# Minibinder variants against the phosphatase YihX

A tyrosine on a strand, with both its ring and its backbone open to a partner, marked the binding site on the alpha-D-glucose-1-phosphate phosphatase YihX from Bacillota. Variants of a 77-residue minibinder were ranked against this site. All structures and binding effects here were computed, and confirming them would take experiments.

Target sequence: MLDTIFFDLFHTLVTLDGNNSRNEYDVLNISKDEWEKYAEDKELYFLRATGKEKDPRKIIESIIDKMGLEVKDDEIDEILELRKRKFERSLLNIDTAILDVLKDIKKKGIKLCLISNADTIDVMYWKQSPLSNLFDEAIFSYEVGYLKPQAEIYNLALKSMNTIPERSIFVGDGGSDELKGAKELGIKTIFTRYLIEKEEEEYRKIKQFADYYVQDFNEILSAIDIQAAV

Starting design: MTLEEIVKETLKLVQKLGTSPKAREKIFKEFKKMLEENGIELSDENIKFALNNLMDEDDPEEAIEAVKEILEILIAQ

Folding the sequences together gives this model.
Amino acid sequence: MLDTIFFDLFHTLVTLDGNNSRNEYDVLNISKDEWEKYAEDKELYFLRATGKEKDPRKIIESIIDKMGLEVKDDEIDEILELRKRKFERSLLNIDTAILDVLKDIKKKGIKLCLISNADTIDVMYWKQSPLSNLFDEAIFSYEVGYLKPQAEIYNLALKSMNTIPERSIFVGDGGSDELKGAKELGIKTIFTRYLIEKEEEEYRKIKQFADYYVQDFNEILSAIDIQAAV
Amino acid sequence: MTLEEIVKETLKLVQKLGTSPKAREKIFKEFKKMLEENGIELSDENIKFALNNLMDEDDPEEAIEAVKEILEILIAQ
């Protein structure tokens, strides 16, 4: 009997897209692409997302150090503040259709758990999100030291929820091979494109690891009904 | 028409029209129409779910069988 649904956070329940008058890269007078070349560096991402660097200011400092720029302390402070506000807004402004579906899932007696690849800054405002009241547990990679699709993070989540793969579903947009990771452990998967569409090549790669496909978020309720009947 | 025949005809429409937003809307309307003409009444949510699972599955035979099973379960509710 289905008793638990695991959710990805970013691009599944929360969007990062916004029209901001001032962004992190504006502080340094550089382009978004130049900033992201370093801010999205895979080695730096790994360190912050596995919690090897948890200090928010040091996370920003490590990006700047890799760029090789001399940056003033108040510029570092402003970059950090802009990044914090971006994630705060994203976590506080949740689509009501998502909230309504999550409430309906809980009314069925099904527990909710997050599994998110996240650094400290990404989720420092999680407790203020309307989502946090609906989730029984949240597993953040920076706290546990494992990233999706590593089996360890899914196994930690299963243990935390006192459940097994056969009684659970994983819902995500497919980033970081998350559906592949869940499917390899025997967890049924739902590929959602509610908040983000994928480029054709990426879509083709992700969909092979999905058991169900949804576009409107309420279609998750249909997938639950099918899985409960099996 | 049987469920299998309805699903196969819908898949032919997907192959002919593709999966653009306009194509998806047209295919949804035709799929819903075929279901209704055969005495099957499902919510738009359930019809969309079934359709997405038909359109997104790569193997036509697996897609048809999976969606037929989905429809059988949804109808039985």

That tyrosine was Y213. Binder helix 3 lay across its strand and the neighbouring target helix, while binder helix 4 reached target I226. Below, residues numbered up to 77 belong to the binder, and higher numbers to the target.

1. The swap A66K replaced a helix 4 alanine that had no lasting contact with the target. Predicted binding was improved, and this became the working design. K66 hydrogen-bonded to the backbone of D211 and lay against Y212. Lysine probably suited the spot because its hydrocarbon stem could rest on the ring while its amine reached a carbonyl.

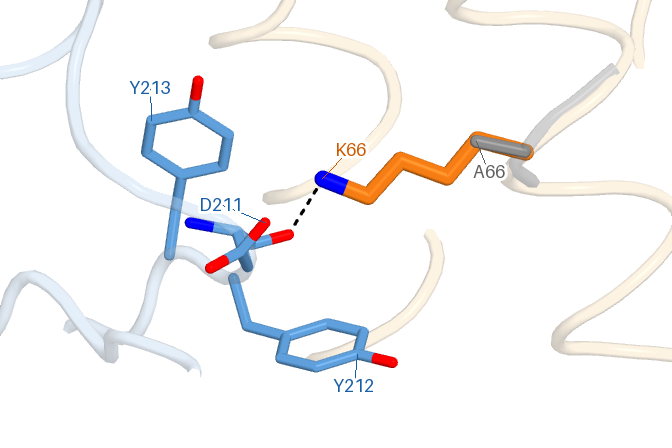
A66K near target D211, Y212 and Y213, with the old side chain gray, the new one orange and target residues blue. Dashes in these pictures mark polar contacts in a single prediction; the text follows the consensus of the predictions, so the two can differ.

2. K66I put a branched hydrophobic residue in place of the lysine touching D211 and Y212. The design ranked lower, so K66 stayed. Isoleucine made no persistent contact, presumably because it was too short and had no side-chain hydrogen-bond donor.

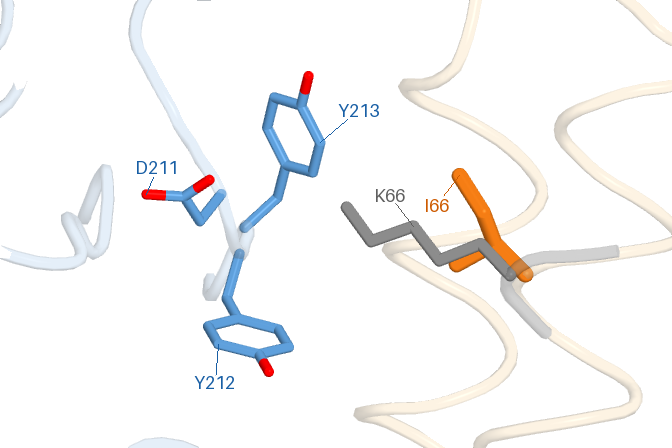
K66I beside target D211, Y212 and Y213.

3. K66Y exchanged the same lysine, with its D211 bond and Y212 packing, for tyrosine. This was predicted to weaken binding and was dropped. Y66 made both interactions too, so the contacts did not explain the difference.

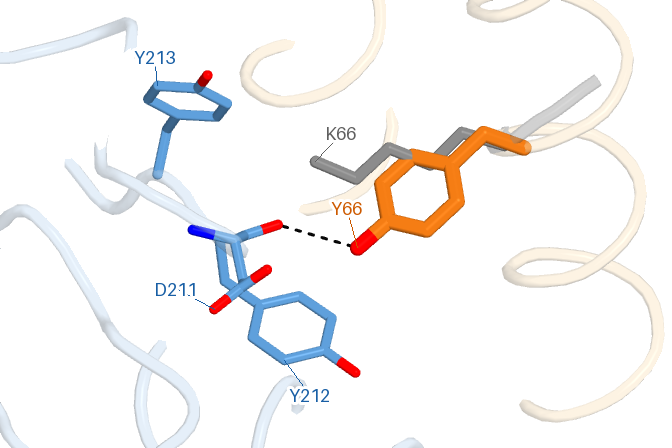
K66Y with target D211, Y212 and Y213.

4. I73Y enlarged a helix 4 residue that rested on I226. The swap was predicted to be severely damaging and was not kept. Y73 spread over D225, I226 and A229, but L74 lost I226, and K48 lost D216 and E219. The bulky ring may have levered other parts of the binder off the target.

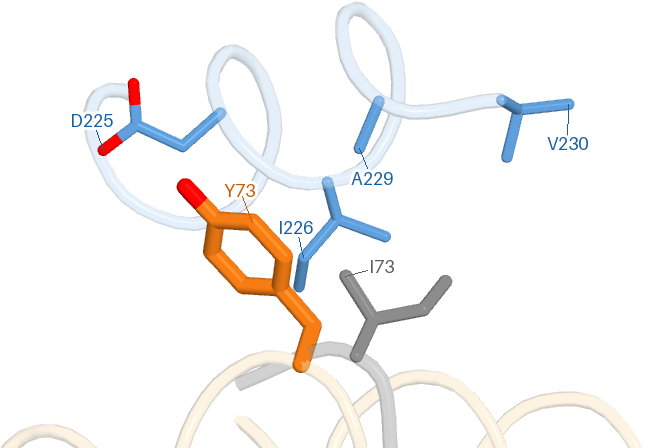
I73Y among target D225, I226, A229 and V230.

5. I73V trimmed a carbon from that isoleucine next to I226. Predicted binding was essentially unchanged, and I73 remained. Valine touched I226 and A229, suggesting that a compact aliphatic group was enough for this patch.

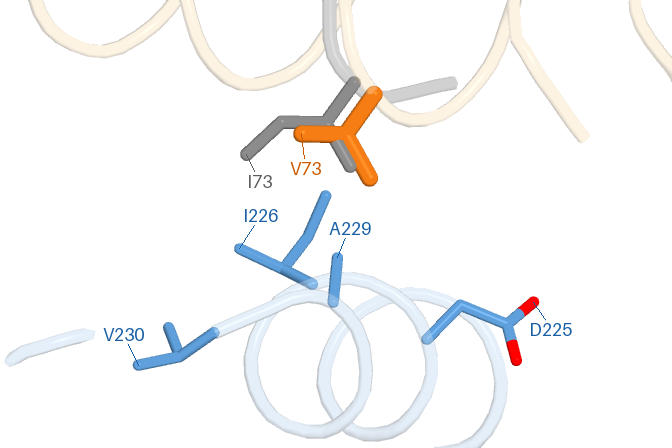
I73V near target D225, I226, A229 and V230.

6. F49K replaced the helix 3 phenylalanine nestled among Y212, V214, E219, S222, A223 and I226. The design ranked far lower and was set aside. Its placement on the target could not be modelled reliably, leaving its contacts unknown. A charge in place of the ring probably fitted this largely nonpolar pocket poorly.

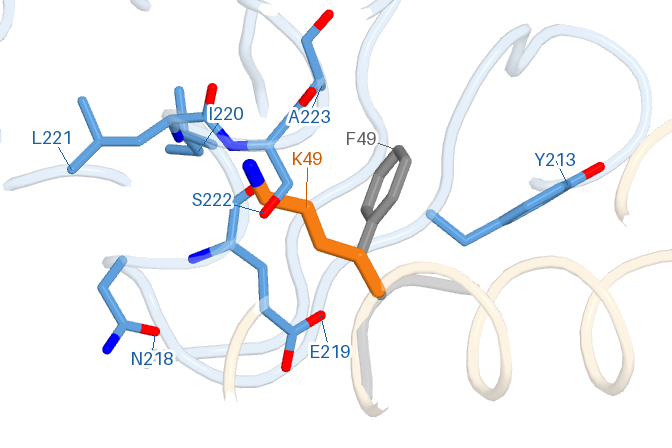
F49K laid onto the earlier design's pose, with target residues including Y213, E219, S222 and A223.

7. D56E lengthened a helix 3 aspartate that formed a salt bridge with R193, hydrogen-bonded to Y203 and leaned on Y203 and Y213. The variant was expected to be a stronger binder and became the working design. E56 kept the R193 bridge, Y203 bond and Y213 packing, and added a salt bridge and a backbone hydrogen bond to K207. Extra reach may have helped it span the basic residues, at least in this background.

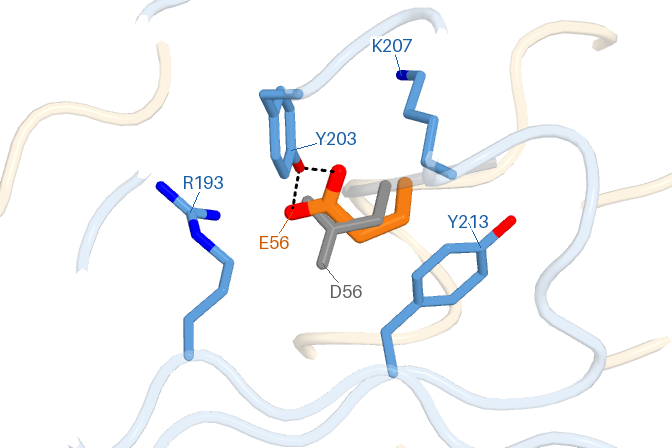
D56E with target R193, Y203, K207 and Y213.

8. E45V changed a helix 3 glutamate that only grazed N218, E219, L221 and S222. The swap was predicted to be advantageous and was carried forward. V45 packed against N218 and E219; elsewhere, N53 settled onto Y213 and K48 lost its packing against E219. Removing a little-used negative charge near E219, and supplying a compact packing surface, was the likely benefit.

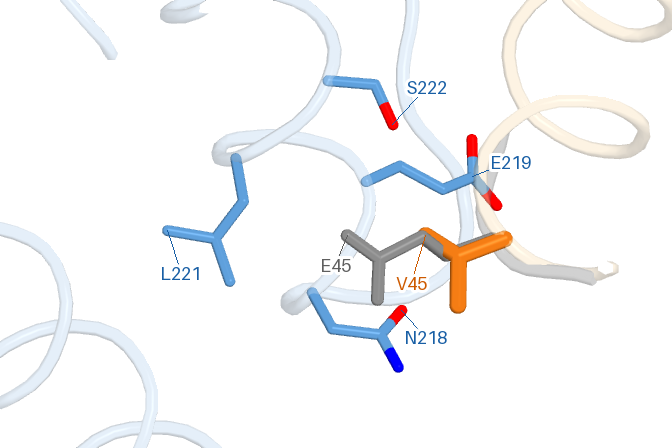
E45V beside target N218, E219, L221 and S222.

9. N52S shortened a helix 3 residue that hydrogen-bonded to E219. It ranked higher and joined the working design. Serine kept the bond. R24 on helix 2 no longer sat near the like-charged R193, instead touching Q215 and forming a salt bridge with E219. K48 regained its E219 packing as V45 lost its own. The smaller residue may have made room for R24 to find a better partner.

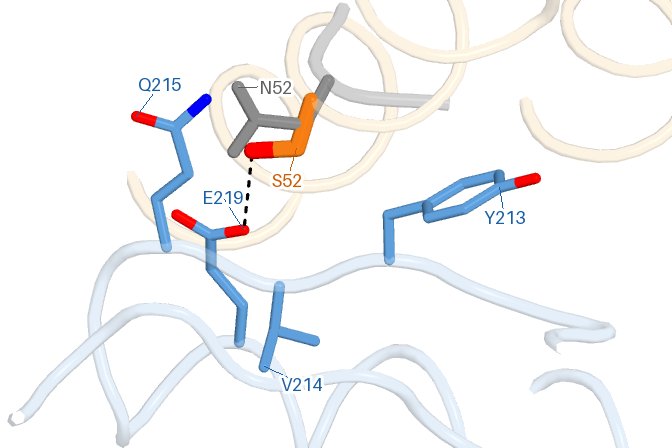
N52S near target Y213, V214, Q215 and E219.

10. F49A removed the ring that contacted Y212, V214, E219, S222 and A223. Predicted binding was greatly reduced, and F49 was retained. Alanine reached only E219, while K66 and I70 lost Y212 and E56 lost a hydrogen bond to Q215. The ring appeared both to fill the pocket and to hold nearby contacts in register.

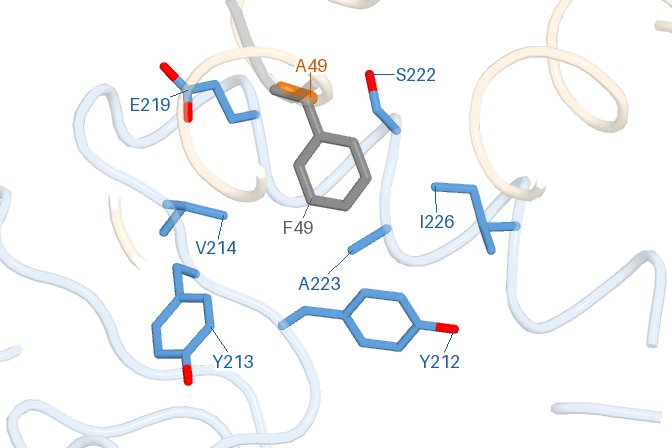
F49A among target Y212, V214, E219, S222 and A223.

11. E56M took the charge from a residue that paired with R193, hydrogen-bonded to Y203, Q215 and K207, and lay on Y213. The swap was predicted to be tolerated, without a gain, so E56 stayed. Methionine kept the backbone bond to K207 and packed against F191, R193, Y213 and Q215. R24 gained a bridge to D216, and S52 engaged Q215. These additions plausibly offset the lost polar interactions.

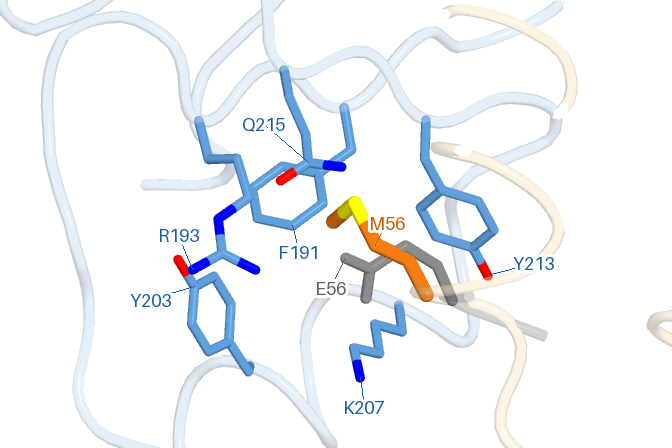
E56M with target F191, R193, Y203, K207, Y213 and Q215.

12. E57N neutralized a loop glutamate that merely brushed Y213. The design ranked about level and was not adopted. Asparagine was just as peripheral, which probably explained the indifference.

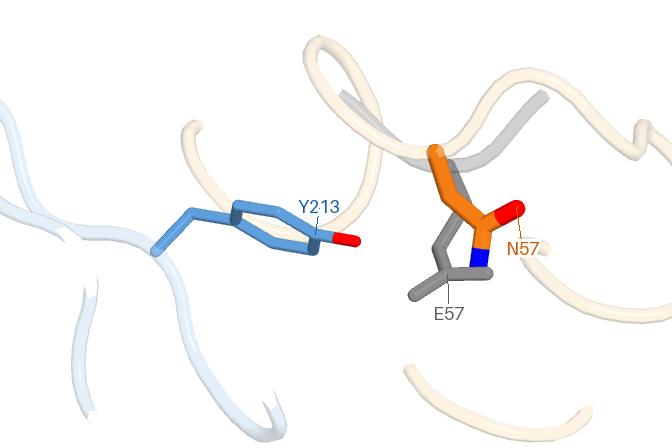
E57N beside target Y213.

13. N53Y replaced the helix 3 asparagine that lay against Y213 and hydrogen-bonded to its backbone. The result was expected to be a weaker binder, so N53 was kept. Tyrosine still touched Y213 but lacked the bond; K66 lost D211 and Y212, and I70 lost Y212. A small amide seemed better able to approach the strand's backbone.

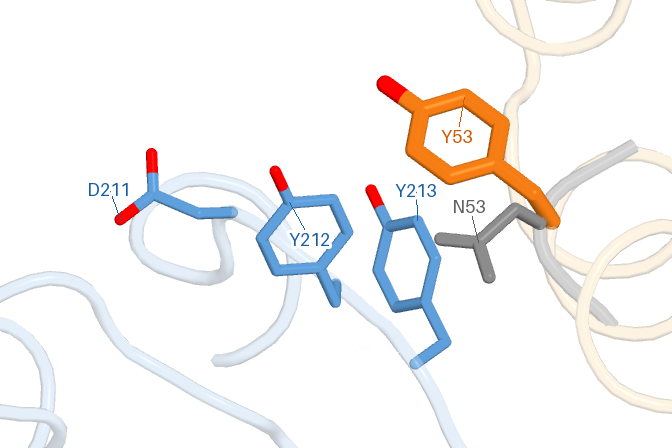
N53Y near target D211, Y212 and Y213.

14. F49Y added a hydroxyl to the ring seated against Y212, V214, E219, S222 and A223. Predicted binding was reduced, and the swap was left out. Y49 kept those contacts and reached I226, while R24 gained a hydrogen bond to Q215. The contacts did not account for the drop, though burying an unpaired hydroxyl was a possible cost.

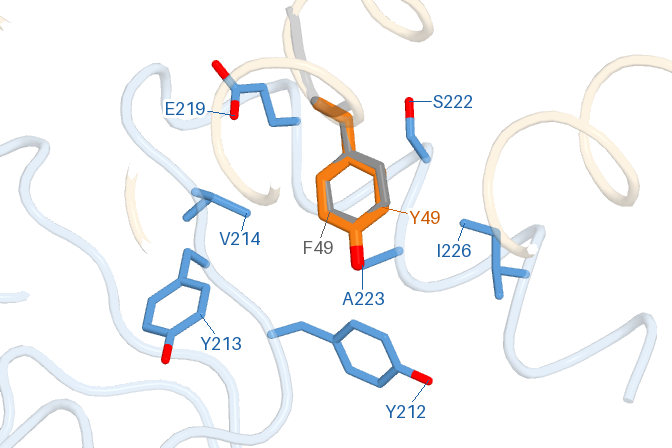
F49Y among target Y212, V214, E219, S222, A223 and I226.

15. K48R altered the helix 3 lysine that bridged to D216 and rested on E219. Predicted binding was about the same, and K48 remained. Arginine held the E219 contact without the bridge, suggesting that this charge pair contributed little.

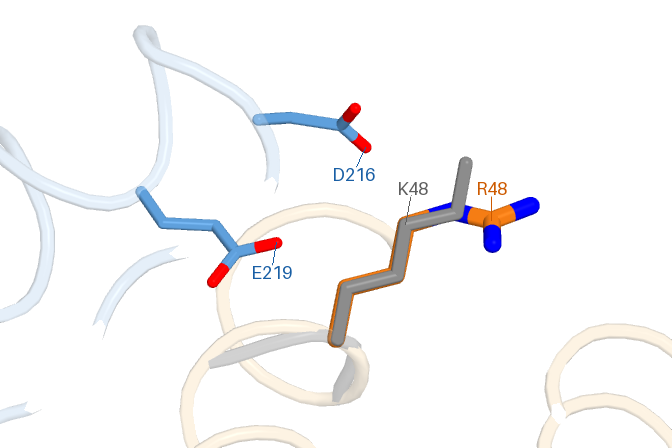
K48R with target D216 and E219.

16. N53F put phenylalanine where asparagine bonded to the Y213 backbone and packed against that residue. This was predicted to weaken binding and was not carried forward. As with tyrosine, only the packing survived, and K66 and I70 lost the same contacts. The shared pattern pointed to ring bulk and the missing backbone bond as the likely causes.

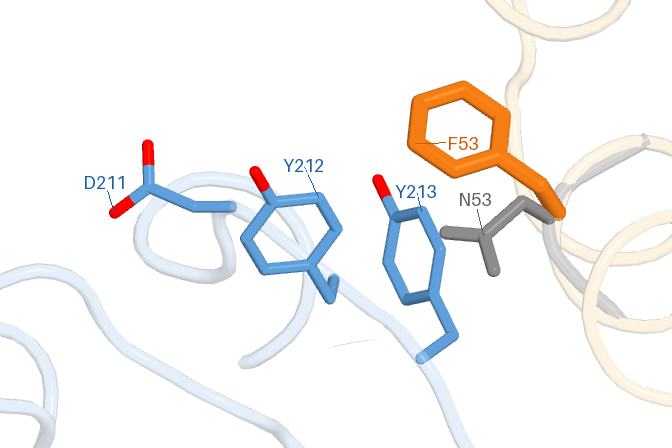
N53F beside target D211, Y212 and Y213.

17. D58S removed a loop carboxylate paired with K207. The design ranked alongside the working design, which kept D58. Serine had no stable target contact, so the bridge, probably exposed to water, appeared dispensable.

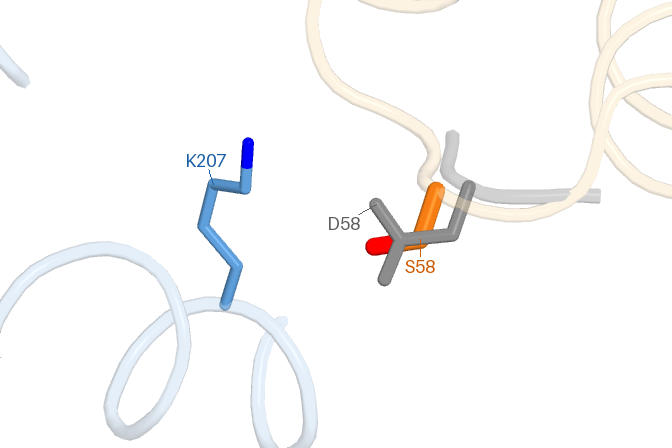
D58S near target K207.

18. E56D restored aspartate where glutamate engaged R193, Y203, K207, Y213 and Q215. Predicted binding was effectively unchanged, and E56 stayed. D56 formed salt bridges with R193 and K207 and packed against K207 and Y213. Aspartate now reached both basic residues, so glutamate's earlier advantage may have depended on the background before E45V and N52S.

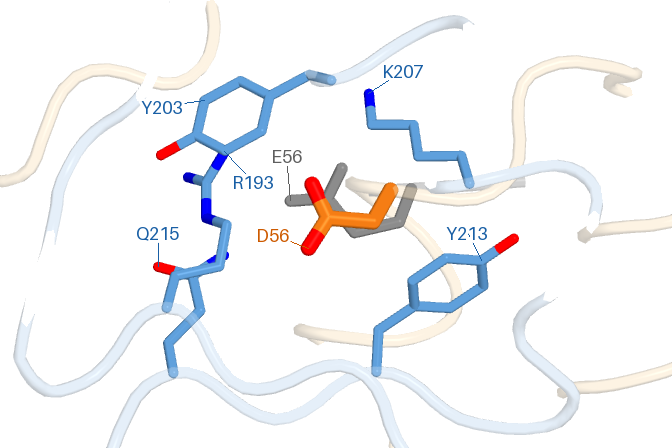
E56D with target R193, Y203, K207, Y213 and Q215.

The best design overall carried E45V, N52S, D56E and A66K. It ranked far higher than the start, and its interface was predicted with confidence.

Final design: MTLEEIVKETLKLVQKLGTSPKAREKIFKEFKKMLEENGIELSDVNIKFALSNLMEEDDPEEAIEKVKEILEILIAQ

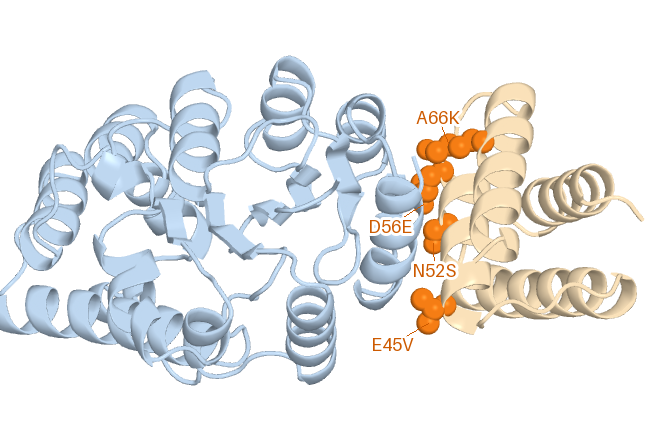
The final complex, with the target pale blue, the binder pale orange and side chains that differ from the start as orange spheres.

The predictions favored an interface anchored by binder F49 in the pocket between target Y212, V214 and A223, with N53 and K66 bonding to the target backbone at Y213 and D211. Around these, they preferred valine to glutamate at binder position 45, a small hydrogen-bonding residue at 52, and a compact aliphatic residue at 73, facing I226. Position 56 accepted either an acid or methionine, and the swaps tried at 48, 57 and 58 mattered little. The changes to avoid, by these predictions, were a charge, a cavity or an added hydroxyl at 49, aromatic rings at 53, tyrosine at 73, and isoleucine or tyrosine in place of K66.